Substitutions in an antibody Fv modelled against a grass arsenate reductase

The target is a glutathione/glutaredoxin-dependent arsenate reductase from Poaceae, possibly just one domain of it: MVRGNHRLAIIDVRDEERSYQAHIAGSHHFDSGSFAARMPELVQAASGKDTLVFHCALSQVRGPTCAQMFSDYLSETKEDSGIKNIMVLERGFNGWEASGQPVCRCTDAPCKGTCC

The starting Fv, with each chain numbered sequentially, is: VH: EVKLHQSGAELVNPGASVKISCKAPGYNLNLNTIEWVKQRPGHGLEWIGEIYPGSGSTNYNEKFKDKATFTADTSSNTAYMQLSSLTSDDSAVYYCAKNGPLYWGQGTTVTVSS VL: DIELTQSPSSMYASLGERVTITCKASQDIENELNWFQQKPGKSPKTLIYHSSNLKDGVPSRFSGSGSGQDYSLIISSLEFEDMGIYYCLQLYNYPLTFGGGTKLELK

Structure prediction before any mutation:
Amino acid sequence: MVRGNHRLAIIDVRDEERSYQAHIAGSHHFDSGSFAARMPELVQAASGKDTLVFHCALSQVRGPTCAQMFSDYLSETKEDSGIKNIMVLERGFNGWEASGQPVCRCTDAPCKGTCC
Amino acid sequence: EVKLHQSGAELVNPGASVKISCKAPGYNLNLNTIEWVKQRPGHGLEWIGEIYPGSGSTNYNEKFKDKATFTADTSSNTAYMQLSSLTSDDSAVYYCAKNGPLYWGQGTTVTVSS
Amino acid sequence: DIELTQSPSSMYASLGERVTITCKASQDIENELNWFQQKPGKSPKTLIYHSSNLKDGVPSRFSGSGSGQDYSLIISSLEFEDMGIYYCLQLYNYPLTFGGGTKLELK
Repeated sequence: MVRGNHRLAIIDVRDEERSYQAHIAGSHHFDSGSFAARMPELVQAASGKDTLVFHCALSQVRGPTCAQMFSDYLSETKEDSGIKNIMVLERGFNGWEASGQPVCRCTDAPCKGTCC
Repeated sequence: EVKLHQSGAELVNPGASVKISCKAPGYNLNLNTIEWVKQRPGHGLEWIGEIYPGSGSTNYNEKFKDKATFTADTSSNTAYMQLSSLTSDDSAVYYCAKNGPLYWGQGTTVTVSS
Repeated sequence: DIELTQSPSSMYASLGERVTITCKASQDIENELNWFQQKPGKSPKTLIYHSSNLKDGVPSRFSGSGSGQDYSLIISSLEFEDMGIYYCLQLYNYPLTFGGGTKLELK
């Protein structure tokens, strides 16, 4: 478990699943279907962070795709975002839940991380 | 377009080992999972397992955990699969694939001589 | 392990025909299903991911649909280059598993 690292944000790129499954507490939902258009919004949401961890269900397709897209975006814009690490959560949300890690079912947007 | 380049065909003796490489030039393997897949006529497609090259973490199909070993070298953007104690059942085409088999390598044929 | 059953195992179709290939999972896989094509002697080529998302560069005549346990690959108007074997793959849970394939041949 990534303990309370205030410089780390978890980016959930699941699509419809977010509406009926649990999620990782404090995670930010940037669905893969709209991800490209919302990358400027993600820069703002990641203010003060140096590490972003992307995930989808098993982190096989959508997670790595969005992570690479955002990495390219930061390189192309030459914005000083402060982001030093872009990573992908191994085994995704499904692995997180199956390993007994804490999940949240709140409807807050964004999740405040206090509802578990 | 992502292009995965696998090492060439192998003809090997029973009981030997073989190491197949999978290179993804121009791409950051640190963000990706590399999947390994076996294909034989009449046996369809079988998932061998995966490696996360960034961490070196592996996840094996139980069927193959004593047969296959995955490694990766992120500095060269190359993943490897070693197959050990080869038998005729190991004769197959082996694929690597990236991004939850979104991009596939060209395949490596392994033939175990009789 | 999650089993994927494809239907039909083989079929003939004419140019311009609408083709539907199905994949049934042994449990709900929540749209975590890819479709790929393999032509004789060639490596696989992924067409669809997450049930309905068309991979970049894949012709728009291909589409995917479904939910829960039941998924379909649709070719709206068959072209000559579409002949080959089509496979589904679930990415919902480990181990990753493949369907048995559907061989599509020109009539």

All structures and binding outcomes here are computational estimates, and none has been measured.

Once heavy-chain Y52S is made, the predicted interaction is severely undermined. In the starting design, our first template, this CDR-H2 tyrosine rests against target E90 and hydrogen bonds to the backbone of target R91. The serine variant cannot be placed reliably on the target. Serine keeps a hydroxyl but has neither the ring's surface nor its reach, which may explain the loss.

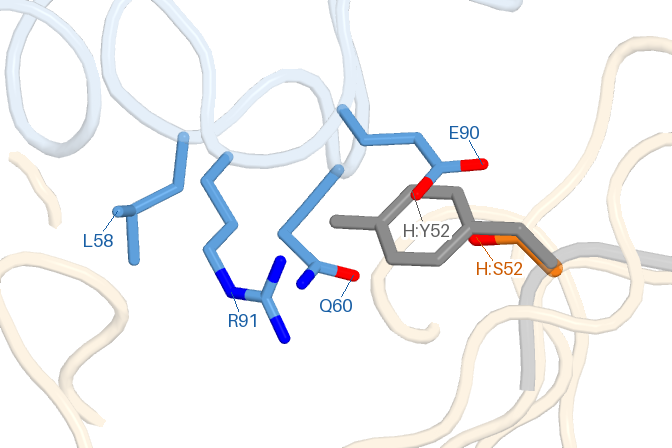
Heavy-chain Y52S near target L58, Q60, E90 and R91, with the old side chain gray, the new one orange and target residues blue. These views use one predicted model apiece and draw its polar contacts as dashes; some don't hold up in repeat predictions, and the text doesn't count them.

The heavy-chain S55A variant should, by prediction, bind far less tightly than the template. S55, also in CDR-H2, hydrogen bonds to target E90, and with alanine no dependable complex emerges. Only a hydroxyl has been removed, so this bond to the carboxylate probably matters, even with heavy-chain S57 available to the same partner.

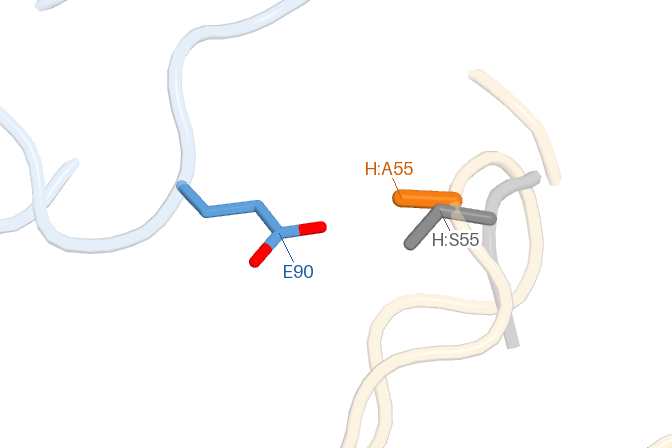
Heavy-chain S55A beside target E90.

Next the binder carries light-chain E30N, which underperforms the template in modelled binding. The CDR-L1 glutamate hydrogen bonds to target Q21, whereas the shorter, neutral asparagine only brushes target E16, E17, Y20 and Q21. It seems to occupy space beside this acidic helix without finding a partner.

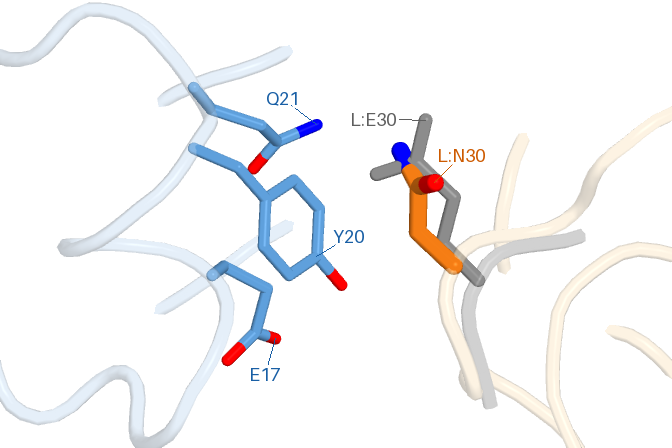
Light-chain E30N near target E17, Y20 and Q21.

The computed interaction of the heavy-chain Y52W variant keeps about the strength of the template. Tryptophan gives up the hydrogen bond to target R91, but stays against E90 and spreads onto target S59 and V88. A broad ring apparently serves without that bond. With no clear gain, tyrosine stays.

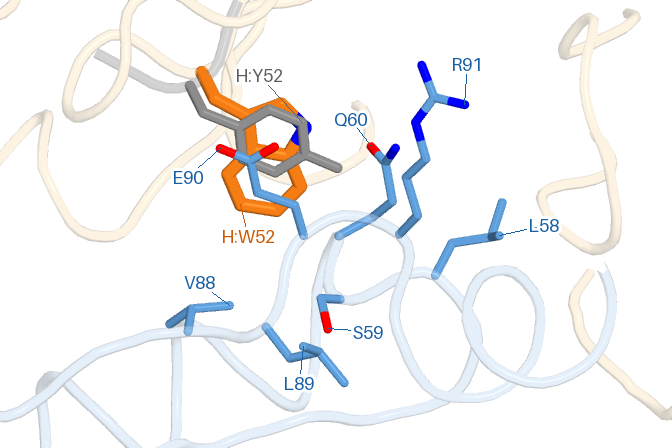
Heavy-chain Y52W among target L58, S59, Q60, V88, L89, E90 and R91.

With light-chain E30G, the predicted interaction is strengthened, and this variant becomes the template. The hydrogen bond to target Q21 is gone, and glycine only grazes target E16, E17 and Y20, so no new contact accounts for the gain. Removing a negative charge near two target glutamates could help, but asparagine does that too and fares poorly. The absence of a side chain, or glycine's backbone freedom, is a likelier explanation.

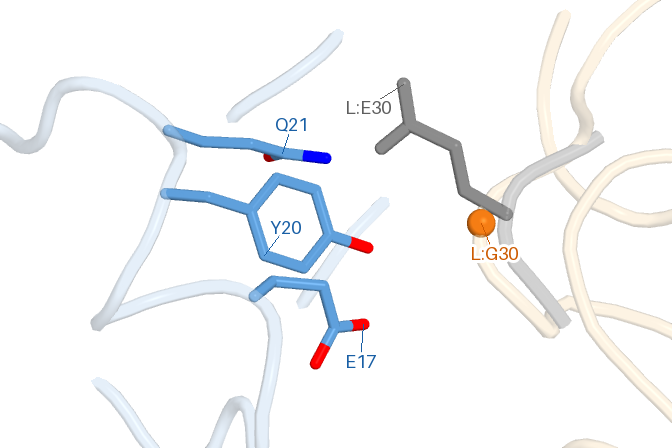
Light-chain E30G near target E17, Y20 and Q21.

The light-chain G30V variant is expected to bind less tightly than the new template. Valine sits against target E17 and Y20, where glycine hardly reaches, yet the added contact does not pay. A branched hydrophobic group may be a poor neighbour for the glutamate, or it may restrict the loop.

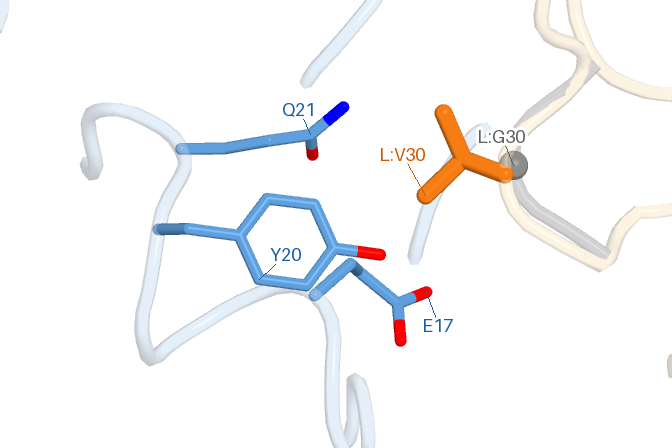
Light-chain G30V near target E17, Y20 and Q21.

Here the binder carries light-chain L91K, which falls far below the template in predicted binding. The CDR-L3 leucine lies against target Q60, a loop residue that several binder side chains surround. The lysine variant yields no trustworthy binding geometry. Plausibly, a charged amine is costly to bury in this crowded spot.

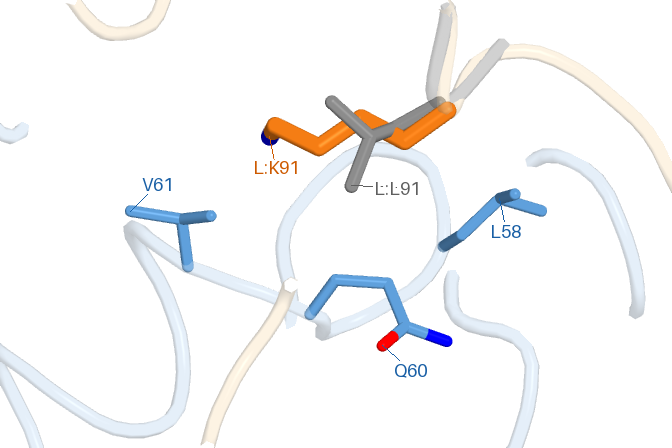
Light-chain L91K laid onto the earlier design's pose, with target L58, Q60 and V61.

The modelled interaction of the heavy-chain G100W variant loses a great deal of strength against the template. In the starting complex, this CDR-H3 glycine makes a backbone-to-backbone hydrogen bond with target Q60, which requires a close approach. With tryptophan the complex cannot be modelled with any assurance, probably because the ring leaves no room for the two loops to meet.

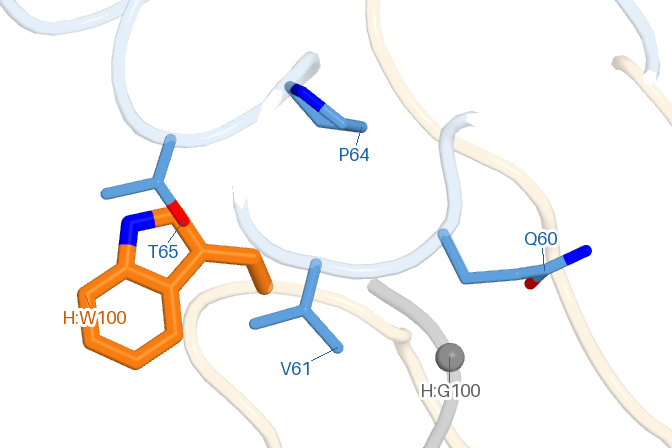
Heavy-chain G100W laid onto the earlier design's pose, with target Q60, V61, P64 and T65.

Once heavy-chain L31P is made, the predicted interaction is weakened. This CDR-H1 leucine covers a largely hydrophobic patch, spanning target A67 and Q68 on a helix and I86, M87 and V88 on a strand. Proline keeps only A67 and V88. It covers less of the patch, and its constrained backbone may also distort the loop.

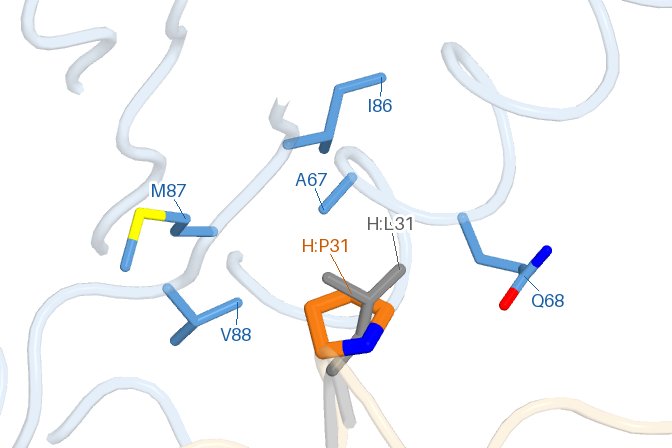
Heavy-chain L31P against target A67, Q68, I86, M87 and V88.

The light-chain G30D variant should bind less tightly than the template, going by the model. Unlike glycine, aspartate hydrogen bonds to target Y20 and Q21 and leans on Y20. It also brings a negative charge close to target E16, while heavy-chain L102 loses its contact with target V61. Those costs appear to outweigh the new bonds.

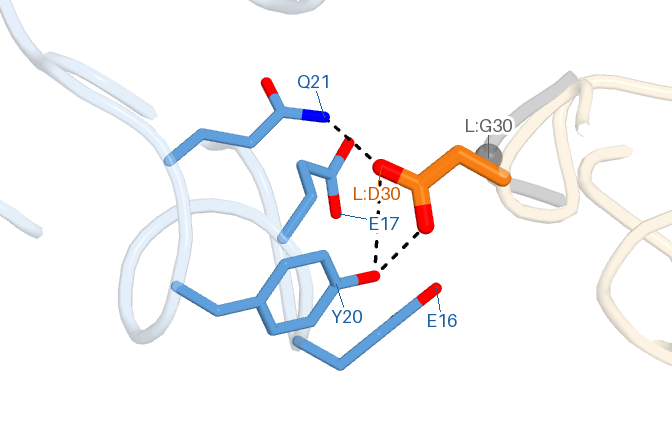
Light-chain G30D near target E16, E17, Y20 and Q21.

Now the binder carries light-chain Y92W, which outperforms the template in predicted binding and is carried forward alongside light-chain G30. The CDR-L3 tyrosine contributes a backbone hydrogen bond to target N94. Tryptophan keeps it and also lays its larger ring against target E17, Q21 and A57, while elsewhere the backbone of heavy-chain T58 gains a hydrogen bond to target R91. The improvement likely comes from filling unused space without sacrificing the existing bond.

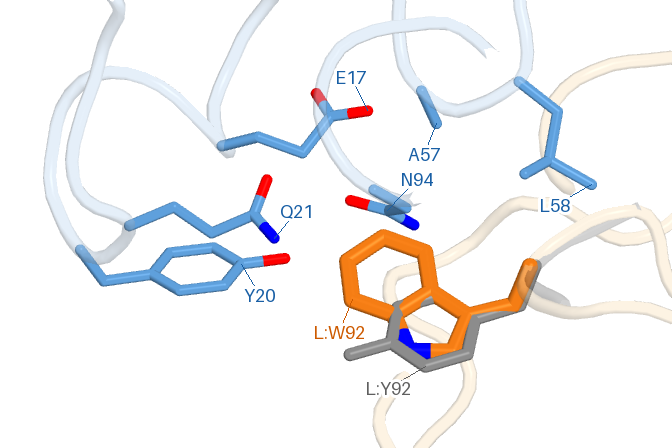
Light-chain Y92W among target E17, Y20, Q21, A57, L58 and N94.

The computed interaction of the heavy-chain G100D variant loses strength against the template. In the current model, glycine is only in light contact with target Q60 and V61. Aspartate meets target P64 and T65 and hydrogen bonds to T65, and heavy-chain N99 settles against Q60. These additions do not explain the decline, but together with the tryptophan result they suggest a position with little tolerance for side chains.

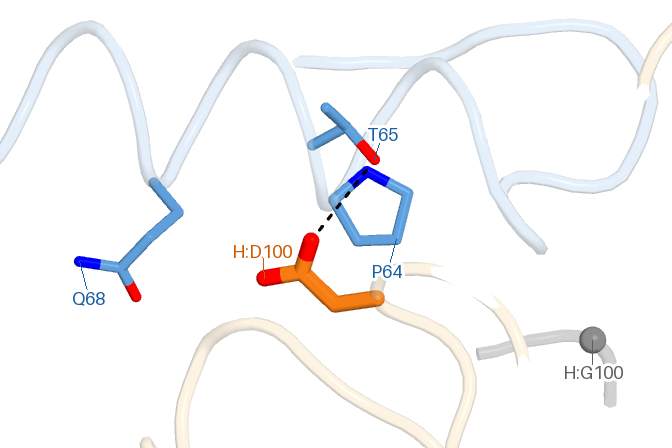
Heavy-chain G100D, with the old binder laid onto the new pose, near target P64, T65 and Q68.

With heavy-chain Y52R, the predicted interaction is roughly preserved, and the template is unchanged. Arginine lies along target E90 as tyrosine does, but hydrogen bonds to the backbone of target L58 and S59 instead of R91. Tyrosine, tryptophan and arginine all serve here while serine does not, so size and reach seem more important than any particular hydrogen bond.

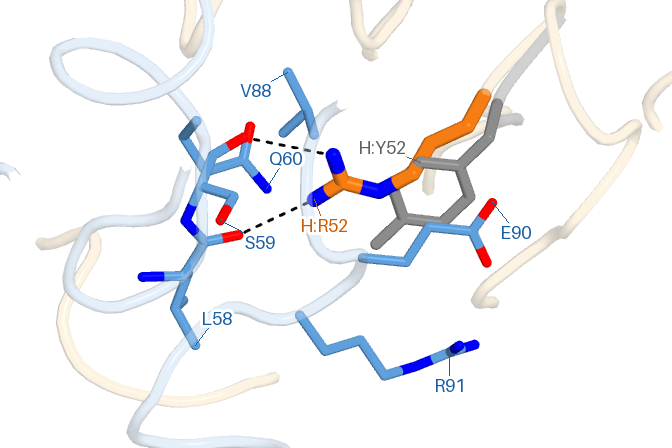
Heavy-chain Y52R among target L58, S59, Q60, V88, E90 and R91.

The heavy-chain L31I variant is expected to bind about as well as the template, so leucine stays. Isoleucine retains target A67, Q68 and V88 but loses I86 and M87, and the bond from heavy-chain T58 to target R91 disappears. Proline also loses I86 and M87, so its poorer showing may owe more to losing Q68 or to its rigid backbone.

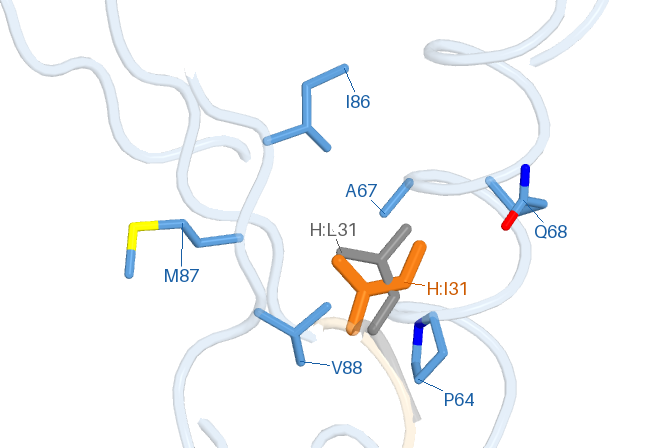
Heavy-chain L31I near target P64, A67, Q68, I86, M87 and V88.

This time the binder carries light-chain G30L, which underperforms the template in modelled binding. Leucine fills the space glycine leaves open, contacting target E17, Y20 and Q21, and light-chain W92 picks up side-chain contact with target N94. As with valine and aspartate, more contact accompanies a poorer prediction, supporting the idea that the loop benefits from glycine's small size or flexibility.

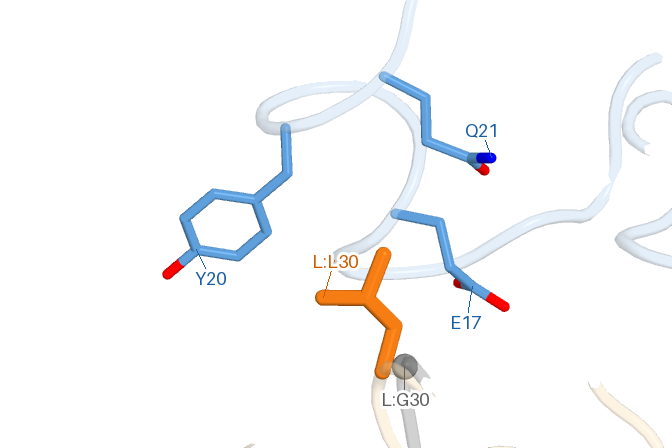
Light-chain G30L near target E17, Y20 and Q21.

The predicted interaction of the heavy-chain E35L variant gains strength over the template, and the substitution is kept. The CDR-H1 glutamate hydrogen bonds to target Q60, which leucine scarcely contacts. Heavy-chain N99, however, now sits against Q60 and hydrogen bonds to it. One reading is that Q60 trades a charged partner for a neutral one, sparing the cost of burying a carboxylate while heavy-chain E50 still supplies a bond.

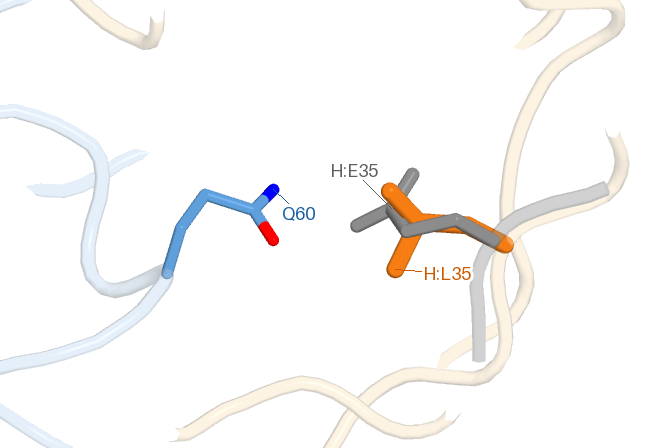
Heavy-chain E35L beside target Q60.

Once heavy-chain N99I is made, the computed interaction is undermined. In the template, this CDR-H3 asparagine rests against target Q60 and hydrogen bonds both to it and to the backbone of target S59. Isoleucine contacts target Q60 and V61, but its side chain can make neither bond. Hydrophobic contact seems a poor replacement for the amide, so asparagine stays.

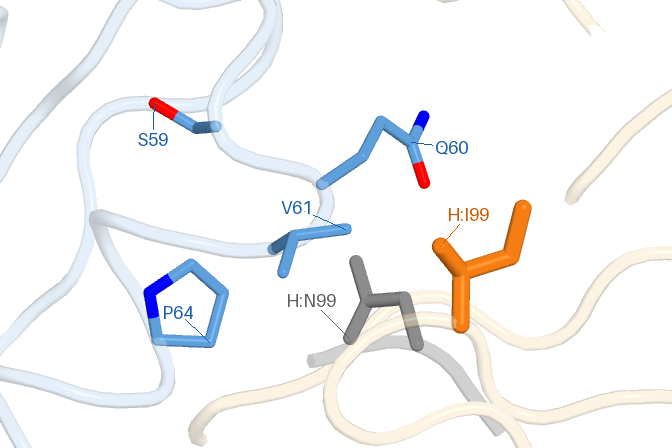
Heavy-chain N99I near target S59, Q60, V61 and P64.

The best design overall combines light-chain E30G + Y92W with heavy-chain E35L. It is predicted to bind far better than the starting Fv, with a confidently modelled interface: VH: EVKLHQSGAELVNPGASVKISCKAPGYNLNLNTILWVKQRPGHGLEWIGEIYPGSGSTNYNEKFKDKATFTADTSSNTAYMQLSSLTSDDSAVYYCAKNGPLYWGQGTTVTVSS VL: DIELTQSPSSMYASLGERVTITCKASQDIGNELNWFQQKPGKSPKTLIYHSSNLKDGVPSRFSGSGSGQDYSLIISSLEFEDMGIYYCLQLWNYPLTFGGGTKLELK

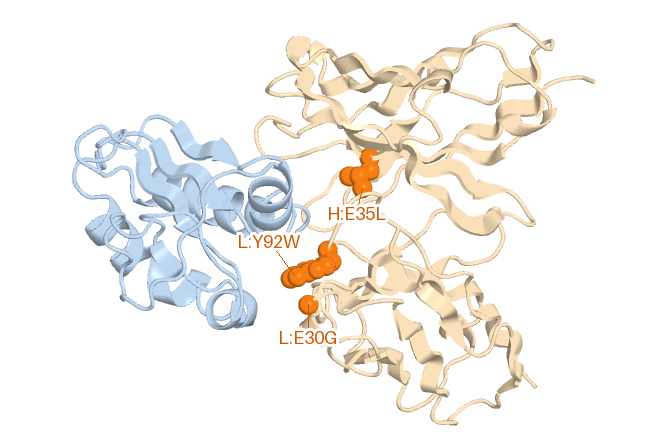
The final complex, with the target pale blue, the binder pale orange and the side chains that differ from the start as orange spheres.

The predictions favor a binder that closely surrounds target Q60. Heavy-chain E50 and N99 and light-chain Y94 supply hydrogen bonds, light-chain L91 provides a nonpolar wall, and heavy-chain G100 lets the backbone bond to target Q60 and T65. Leucine is preferred to glutamate at heavy-chain 35, but heavy-chain 99 does better with its polar amide. Lysine at light-chain 91 and added bulk at heavy-chain 100 are best avoided.

Around target E90, the models favor a hydroxyl at heavy-chain 55 and a large side chain at heavy-chain 52, whether aromatic or arginine. The patch around target A67, Q68 and V88 suits leucine or isoleucine at heavy-chain 31 better than proline. Light-chain N31, E32 and H50 make polar contacts with target E16 and R62, though these positions remain untested.

Beside target E17, Y20 and Q21, the predictions favor tryptophan at light-chain 92 and glycine at light-chain 30. Adding a side chain at position 30 is best avoided, even when it appears to offer extra contact or hydrogen bonds.